# Reworking a minibinder against a DUF5615 protein

The target is a DUF5615 domain-containing protein from a Chloroflexota bacterium, possibly just one domain of it.

Target sequence: MRFVLDESADARLLPHLNALGHDVTRLGTDYPLGLPDHRVLAVAHEEYRILITNDTDFGELVFHHRQPHSGVILFRLGSYVPLPIRIARLDDVLHRYSDHLEEFLVVTLQRIRVRGAPLR

The site combines helical residues P84, I85, A88, R89 and D92, loop residues Y80 to P82 and T108 to Q110, and strand residue R111.

The starting minibinder has 88 residues: NEKEEEAEREAVELVEEVSEEYGISIQEAYQIFLKLYNHIDANGYTLAAAMPFIRKLMLRYKGDADKLIELFDKAKEKGEIDPAEAAQ

A model of the two together, with the target as the first chain:
Amino acid sequence: MRFVLDESADARLLPHLNALGHDVTRLGTDYPLGLPDHRVLAVAHEEYRILITNDTDFGELVFHHRQPHSGVILFRLGSYVPLPIRIARLDDVLHRYSDHLEEFLVVTLQRIRVRGAPLR
Amino acid sequence: NEKEEEAEREAVELVEEVSEEYGISIQEAYQIFLKLYNHIDANGYTLAAAMPFIRKLMLRYKGDADKLIELFDKAKEKGEIDPAEAAQ
Repeated sequence: MRFVLDESADARLLPHLNALGHDVTRLGTDYPLGLPDHRVLAVAHEEYRILITNDTDFGELVFHHRQPHSGVILFRLGSYVPLPIRIARLDDVLHRYSDHLEEFLVVTLQRIRVRGAPLR
Repeated sequence: NEKEEEAEREAVELVEEVSEEYGISIQEAYQIFLKLYNHIDANGYTLAAAMPFIRKLMLRYKGDADKLIELFDKAKEKGEIDPAEAAQ
């Protein structure tokens, strides 16, 4: 699959996704730093990449401004959460929510939620 | 909210403690925690309310998630777990 990490995302997720065989890009490495959020989401969508982010502002872009996207994974984990748990949450998303990856997913320590979709 | 954020921090600390105590990986301890919590959540508990039970079970019993779920269900059936008090 194809992903992009913004500046807020844990950069250590990139080598994990690469080791799984995914195509992963990162803001600041593959794109200029300091792009506004609407440009980040637009670039992700233009390249058919799922955006991985910690920045809650993307929720407003998607739901209030109705900006198109190819999937968003929003991590709502505290800074105290160690990398092994962050990786486990990402793996849970990819394995258990594989049919929802084009949607807006909100990930906490204990839940994964599809935002803005009808209940199924 | 502040109670749920505190409970999340406690859950991470518990996972790390269980990993060290029983010599299992953090990922393995976390998966046990998550499976147990998902079962408890299905019975109407928030994370903050469930944490005292999860902590008690995971620290006291070295077992897989299915065994801990069984122990939780038996305690609930006997009335040894009070959902209202778990929030205190």

Nothing here is measured in the lab: the structures and binding outcomes are all computed. Each round makes changes to the baseline, meaning the best binder so far.

## Round 1: V12L/Y30I

With V12L/Y30I, the binder is predicted to end up binding far worse. V12, on binder helix 1, rests against target Y80, I85 and L109. Y30, on helix 2, covers target I85, A88, R89 and L109, hydrogen bonding to R89 and the L109 backbone. The variant has no reliable placement. Reshaping both residues may spoil their fit on this largely hydrophobic patch.

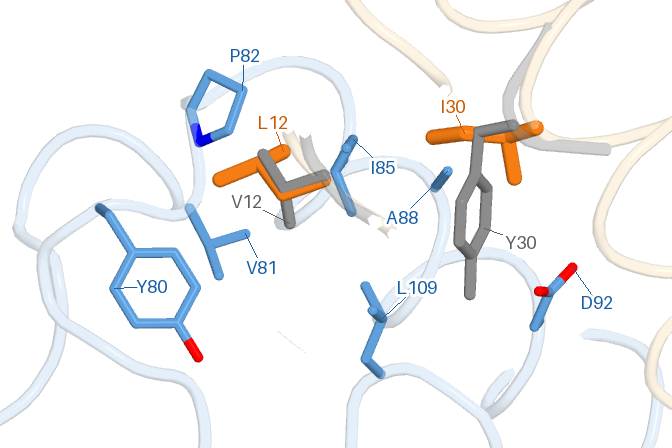
V12L/Y30I is overlaid on the earlier pose, with old side chains gray, new ones orange, and target residues including Y80, I85 and L109 blue. Throughout, dashed lines are the polar contacts of just the one model drawn; the discussion ignores those that don't recur across predictions.

## Round 2: E5I/E8T/A11G/V12A

In the E5I/E8T/A11G/V12A variant, predicted binding is much weaker than in the baseline. All four sit on helix 1, where E8 and V12 pack against target L109, while E5 grazes Y80 and A11 grazes L109. No convincing complex emerges. Alanine may leave a gap and glycine may loosen the helix, but their effects cannot be separated.

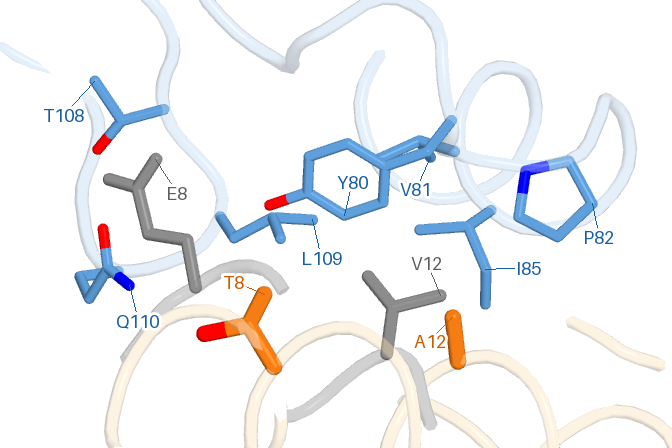
V12A and E8T appear with target Y80, I85, L109 and Q110.

## Round 3: Y30F

If Y30F is applied, binding is expected to go up, and this becomes the baseline. Phenylalanine keeps the ring against target I85, A88, R89 and L109 while giving up the hydroxyl's hydrogen bonds. Burying a hydroxyl means stripping water from it, and those bonds may not repay the cost.

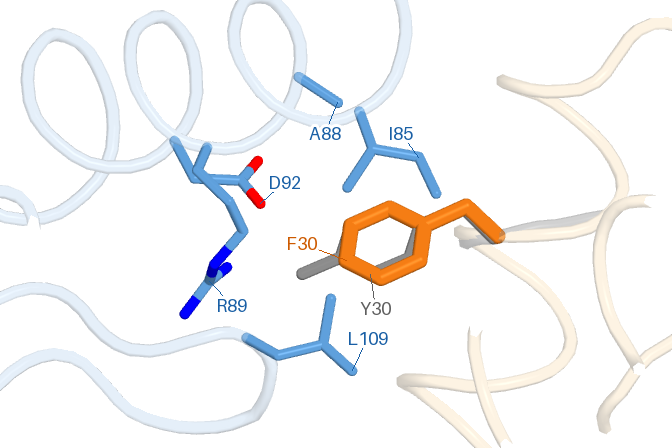
Y30F is shown with target I85, A88, R89 and L109.

## Round 4: V12M

V12M leaves predicted affinity diminished versus the baseline. Methionine keeps valine's contacts with target Y80, I85 and L109 and also reaches V81 and P82, while binder E5 and E8 gain contacts with Y80. These additions do not explain the loss, though pinning down a flexible side chain may carry a cost.

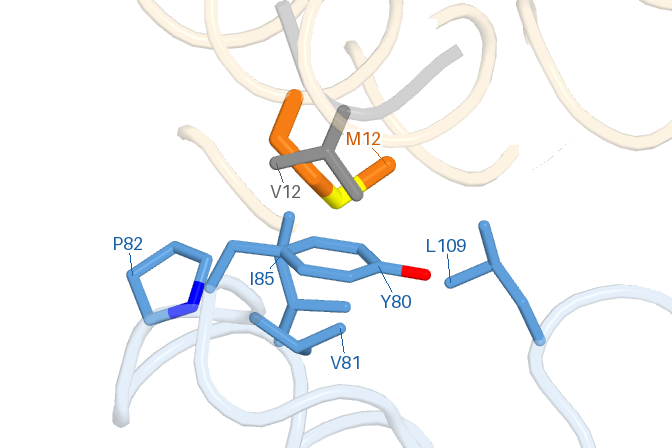
V12M is drawn beside target Y80, V81, P82, I85 and L109.

## Round 5: V12S/E16H/Q27R/L34F

As for V12S/E16H/Q27R/L34F, modelled binding ends up far worse. In the baseline, E16 on helix 1 brushes target P82, while Q27 and L34 on helix 2 meet P84 and Q110 respectively. The variant cannot be placed with confidence. Putting polar serine in valine's hydrophobic spot is one plausible cause among several.

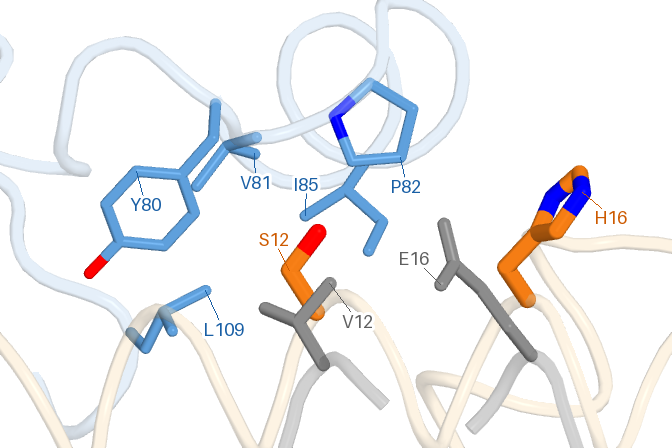
V12S and E16H appear with target Y80, P82, I85 and L109.

## Round 6: L47K

In the L47K variant, the computed hold on the target is weaker than in the baseline. Leucine and lysine both only skim target Q110 from helix 3, and binder E8 gains contacts with target G78 and V81, so the contacts give no clear reason. Perhaps a charge here disturbs the binder's own packing.

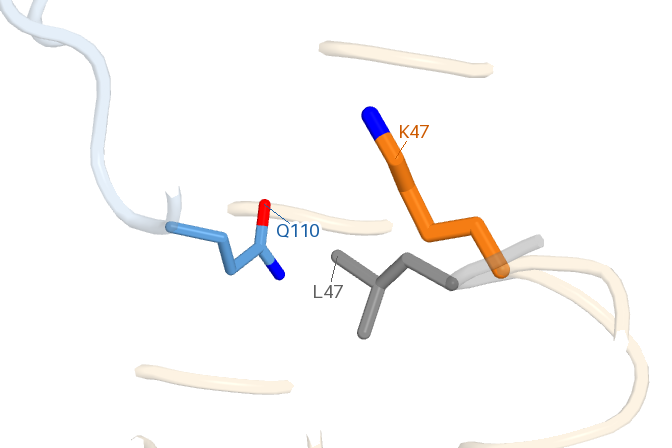
L47K is shown with target Q110.

## Round 7: E8Q/E16K

Apply E8Q/E16K and predicted binding rises, so both changes join Y30F in the baseline. Q8 keeps the packing on target L109 and the hydrogen bond to Q110 that E8 has at this stage, though it stops packing on Q110. K16 settles against target P82, which E16 hardly reaches. Lysine's long hydrocarbon stem may suit the proline ring, but neither change is tested alone.

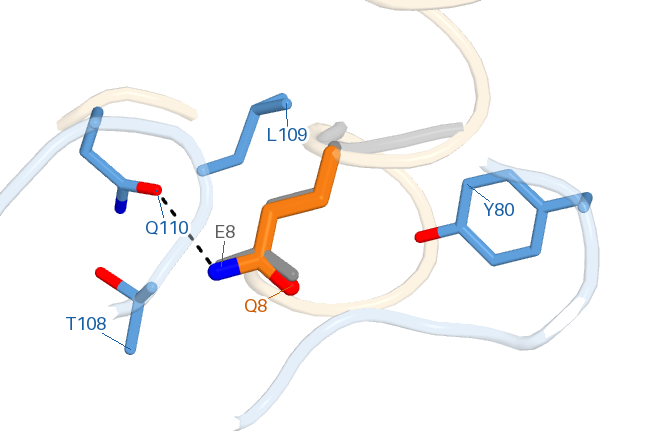
E8Q is drawn with target Y80, T108, L109 and Q110.

## Round 8: K16I/Q31E/D41E/K78M

With K16I/Q31E/D41E/K78M, predicted affinity is roughly retained, and the baseline stays. I16 loses the contact with target P82. On helix 2, E31 loses glutamine's faint touch on target A88 and D92, and E41 preserves aspartate's salt bridge to R111. Binder position 78, on helix 4, has no lasting contact either way. The P82 contact looks dispensable, unless another change compensates.

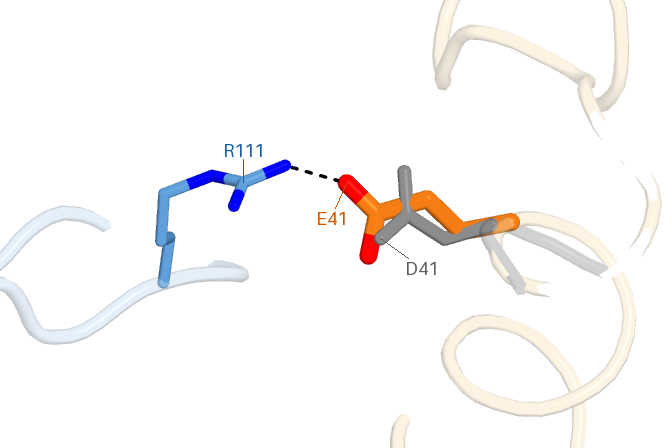
D41E is shown with target R111.

## Round 9: R9M/A11L/V12A/L47F

With R9M/A11L/V12A/L47F, the binder is expected to bind far worse. Baseline R9 lies against target Y80, while A11 and L47 only graze the target. No dependable pose is found for the variant. As in round 2, shrinking V12 could remove useful packing, though the other changes may also hurt.

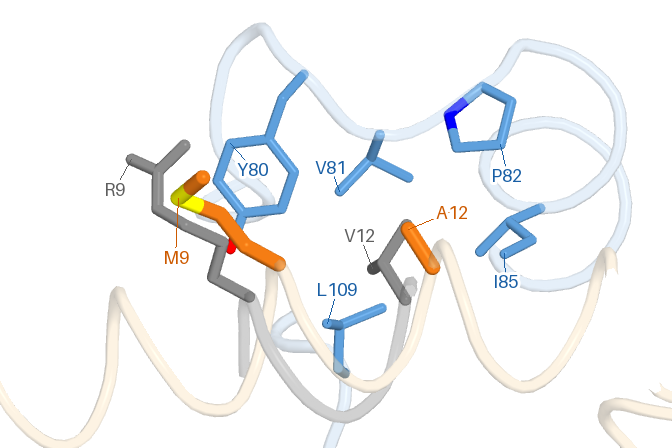
V12A and R9M appear with target Y80, I85 and L109.

## Round 10: Y37R

In the Y37R variant, modelled binding is much weaker than in the baseline. Y37, on helix 2, packs against target Q110, and with arginine there the complex has no trustworthy arrangement. Losing the flat ring and adding positive charge near target R111 could both contribute.

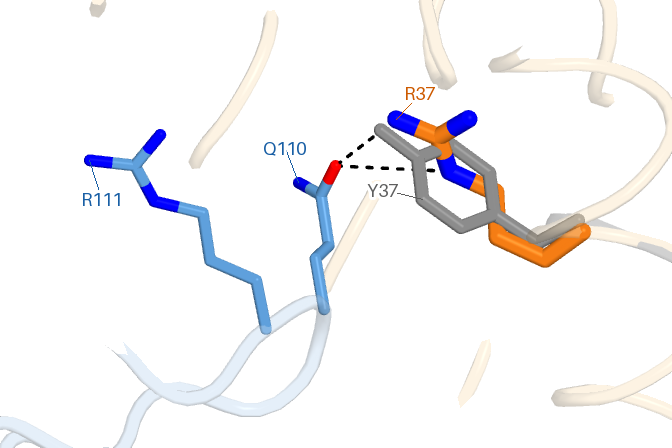
Y37R is drawn with target Q110 and R111.

## Round 11: R9Y/I26L/F30Y/L47M

If R9Y/I26L/F30Y/L47M is applied, predicted binding falls sharply. Y9 still packs on target Y80 and adds a backbone hydrogen bond, M47 packs on Q110, and Y30 regains its hydrogen bonds. However, I26L on helix 2 trades target I85 for P82 while keeping P84, and binder Q8 loses its bond to Q110. Those losses may add to the cost of undoing round 3.

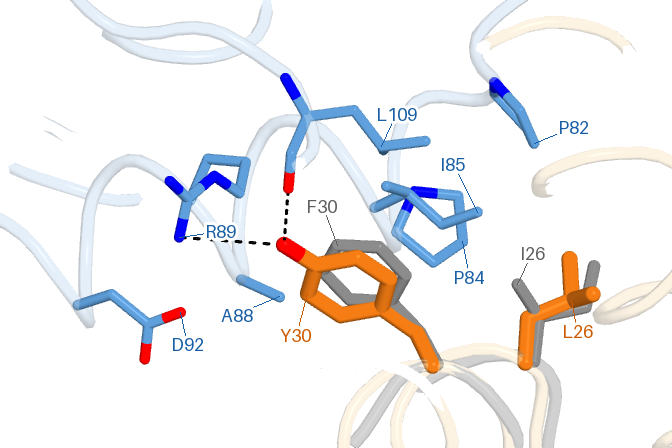
F30Y and I26L appear with target P82, P84, I85, R89 and L109.

## Round 12: Q8E/F30Y/Q31E/Y61N

Q8E/F30Y/Q31E/Y61N leaves computed affinity greatly diminished. Y30 again makes its hydrogen bonds, and binder Y37, N38 and D41 gain bonds to target Q110. Meanwhile E8 lacks glutamine's bond to Q110, and V12 comes off target L109. Neither E31 nor the binder's loop residue N61 holds a target contact. Extra hydrogen bonds apparently fail to offset what is lost.

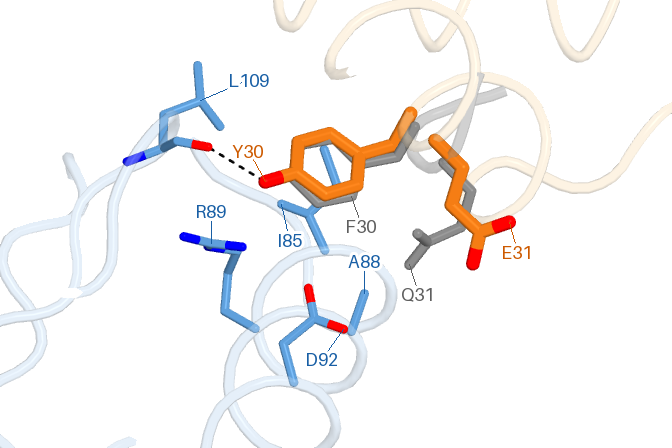
F30Y and Q31E are shown with target A88, R89, D92 and L109.

## Round 13: F30L/L47N

As for F30L/L47N, predicted binding ends up far worse, with no credible pose to inspect. Leucine may be unable to cover target I85, A88, R89 and L109 as the F30 ring does. Asparagine also makes binder position 47 polar, as lysine does in round 6, so both changes are suspect.

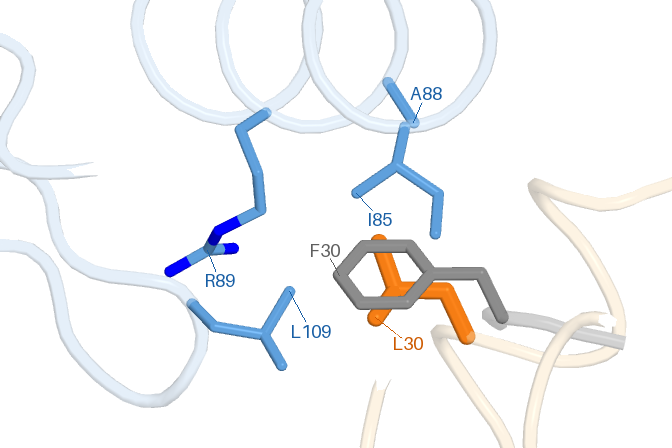
F30L is drawn with target I85, A88, R89 and L109.

## Round 14: K16R/L47V

In the K16R/L47V variant, the expected grip on the target is much weaker. Baseline K16 packs on target P82 and L47 skims Q110, but the variant's placement is uncertain. Those modest contacts do not explain so large a loss from two conservative changes.

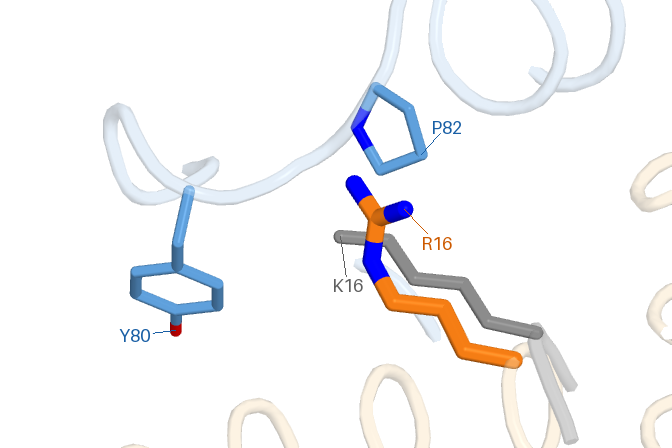
K16R appears with target Y80 and P82.

## Round 15: R9Q/Y37F

Apply R9Q/Y37F and modelled binding goes down. Q9 stays against target Y80, F37 keeps Q110 and adds R111, and binder E5 gains a hydrogen bond to Y80. The contacts leave the drop unexplained, although arginine's flat, charged end may suit the Y80 ring better than an amide does.

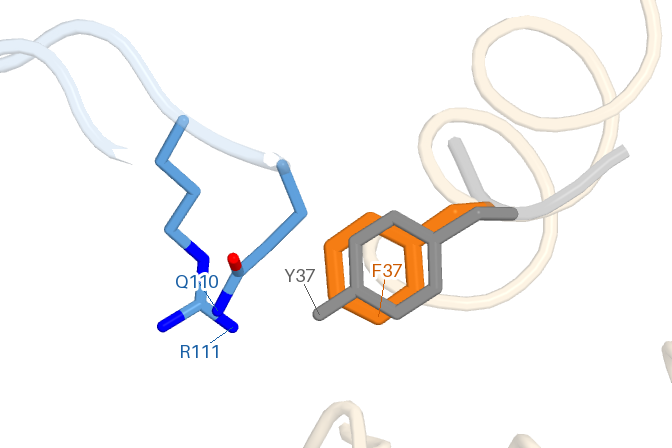
Y37F is shown with target Q110 and R111.

## Round 16: Q31E/Y37F/N38H/F53Y

With Q31E/Y37F/N38H/F53Y, predicted affinity improves over the baseline, and all four changes are kept. F37 packs on target Q110 and H38 grazes it, as their predecessors do, while binder E4 gains a hydrogen bond to it. Neither E31 nor Y53, on helix 3, touches the target consistently. No single change can be credited, especially as Q31E and Y37F also occur in rejected variants.

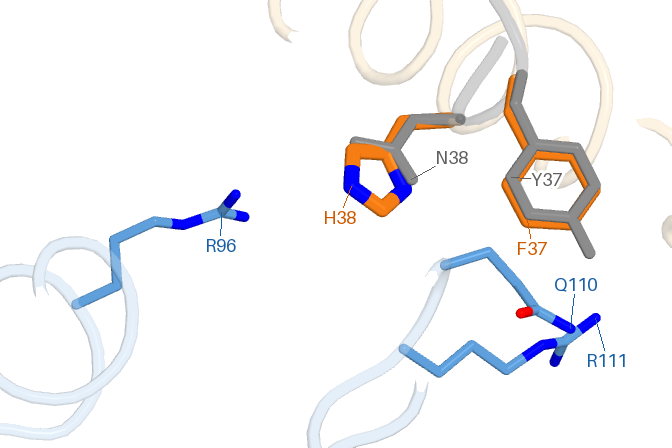
Y37F and N38H appear with target R96, Q110 and R111.

## The result: E8Q/E16K/Y30F/Q31E/Y37F/N38H/F53Y

The best design combines rounds 3, 7 and 16. It is predicted to bind far better than the start, with a confidently modelled interface.

Final sequence: NEKEEEAQREAVELVKEVSEEYGISIQEAFEIFLKLFHHIDANGYTLAAAMPYIRKLMLRYKGDADKLIELFDKAKEKGEIDPAEAAQ

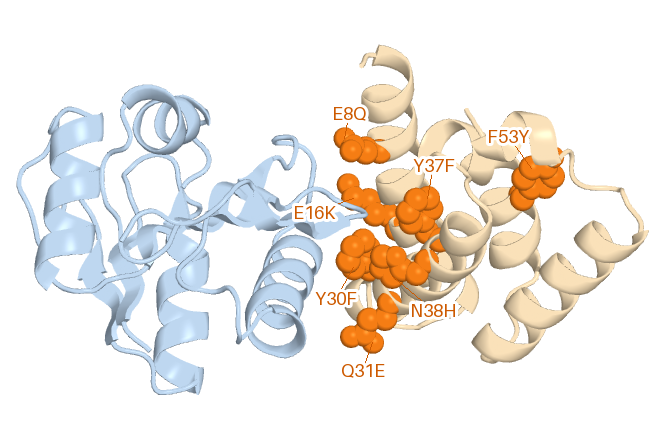
The whole complex shows the target in pale blue, the binder in pale orange, and side chains that differ from the start as orange spheres.

## What this target wants

The predictions favor a closely fitted hydrophobic center: binder F30 over target I85, A88, R89 and L109, compact V12 against Y80 and L109, and I26 against P84 and I85. Phenylalanine over tyrosine at position 30 is the one gain traced to a single change.

Around that center, they favor binder R9 on target Y80, K16 on P82, and an acidic residue at 41 paired with R111. Target Q110 takes hydrogen bonds from binder E4 and Q8, and packing from L34, L47 and an aromatic ring at 37.

They disfavor methionine at 12, arginine at 37 and lysine at 47, each tested alone. Every variant that replaces V12 or L47 fares worse, although most carry other changes too. Avoid choosing a variant just for its added contacts or hydrogen bonds, since here those often accompany weaker predicted binding.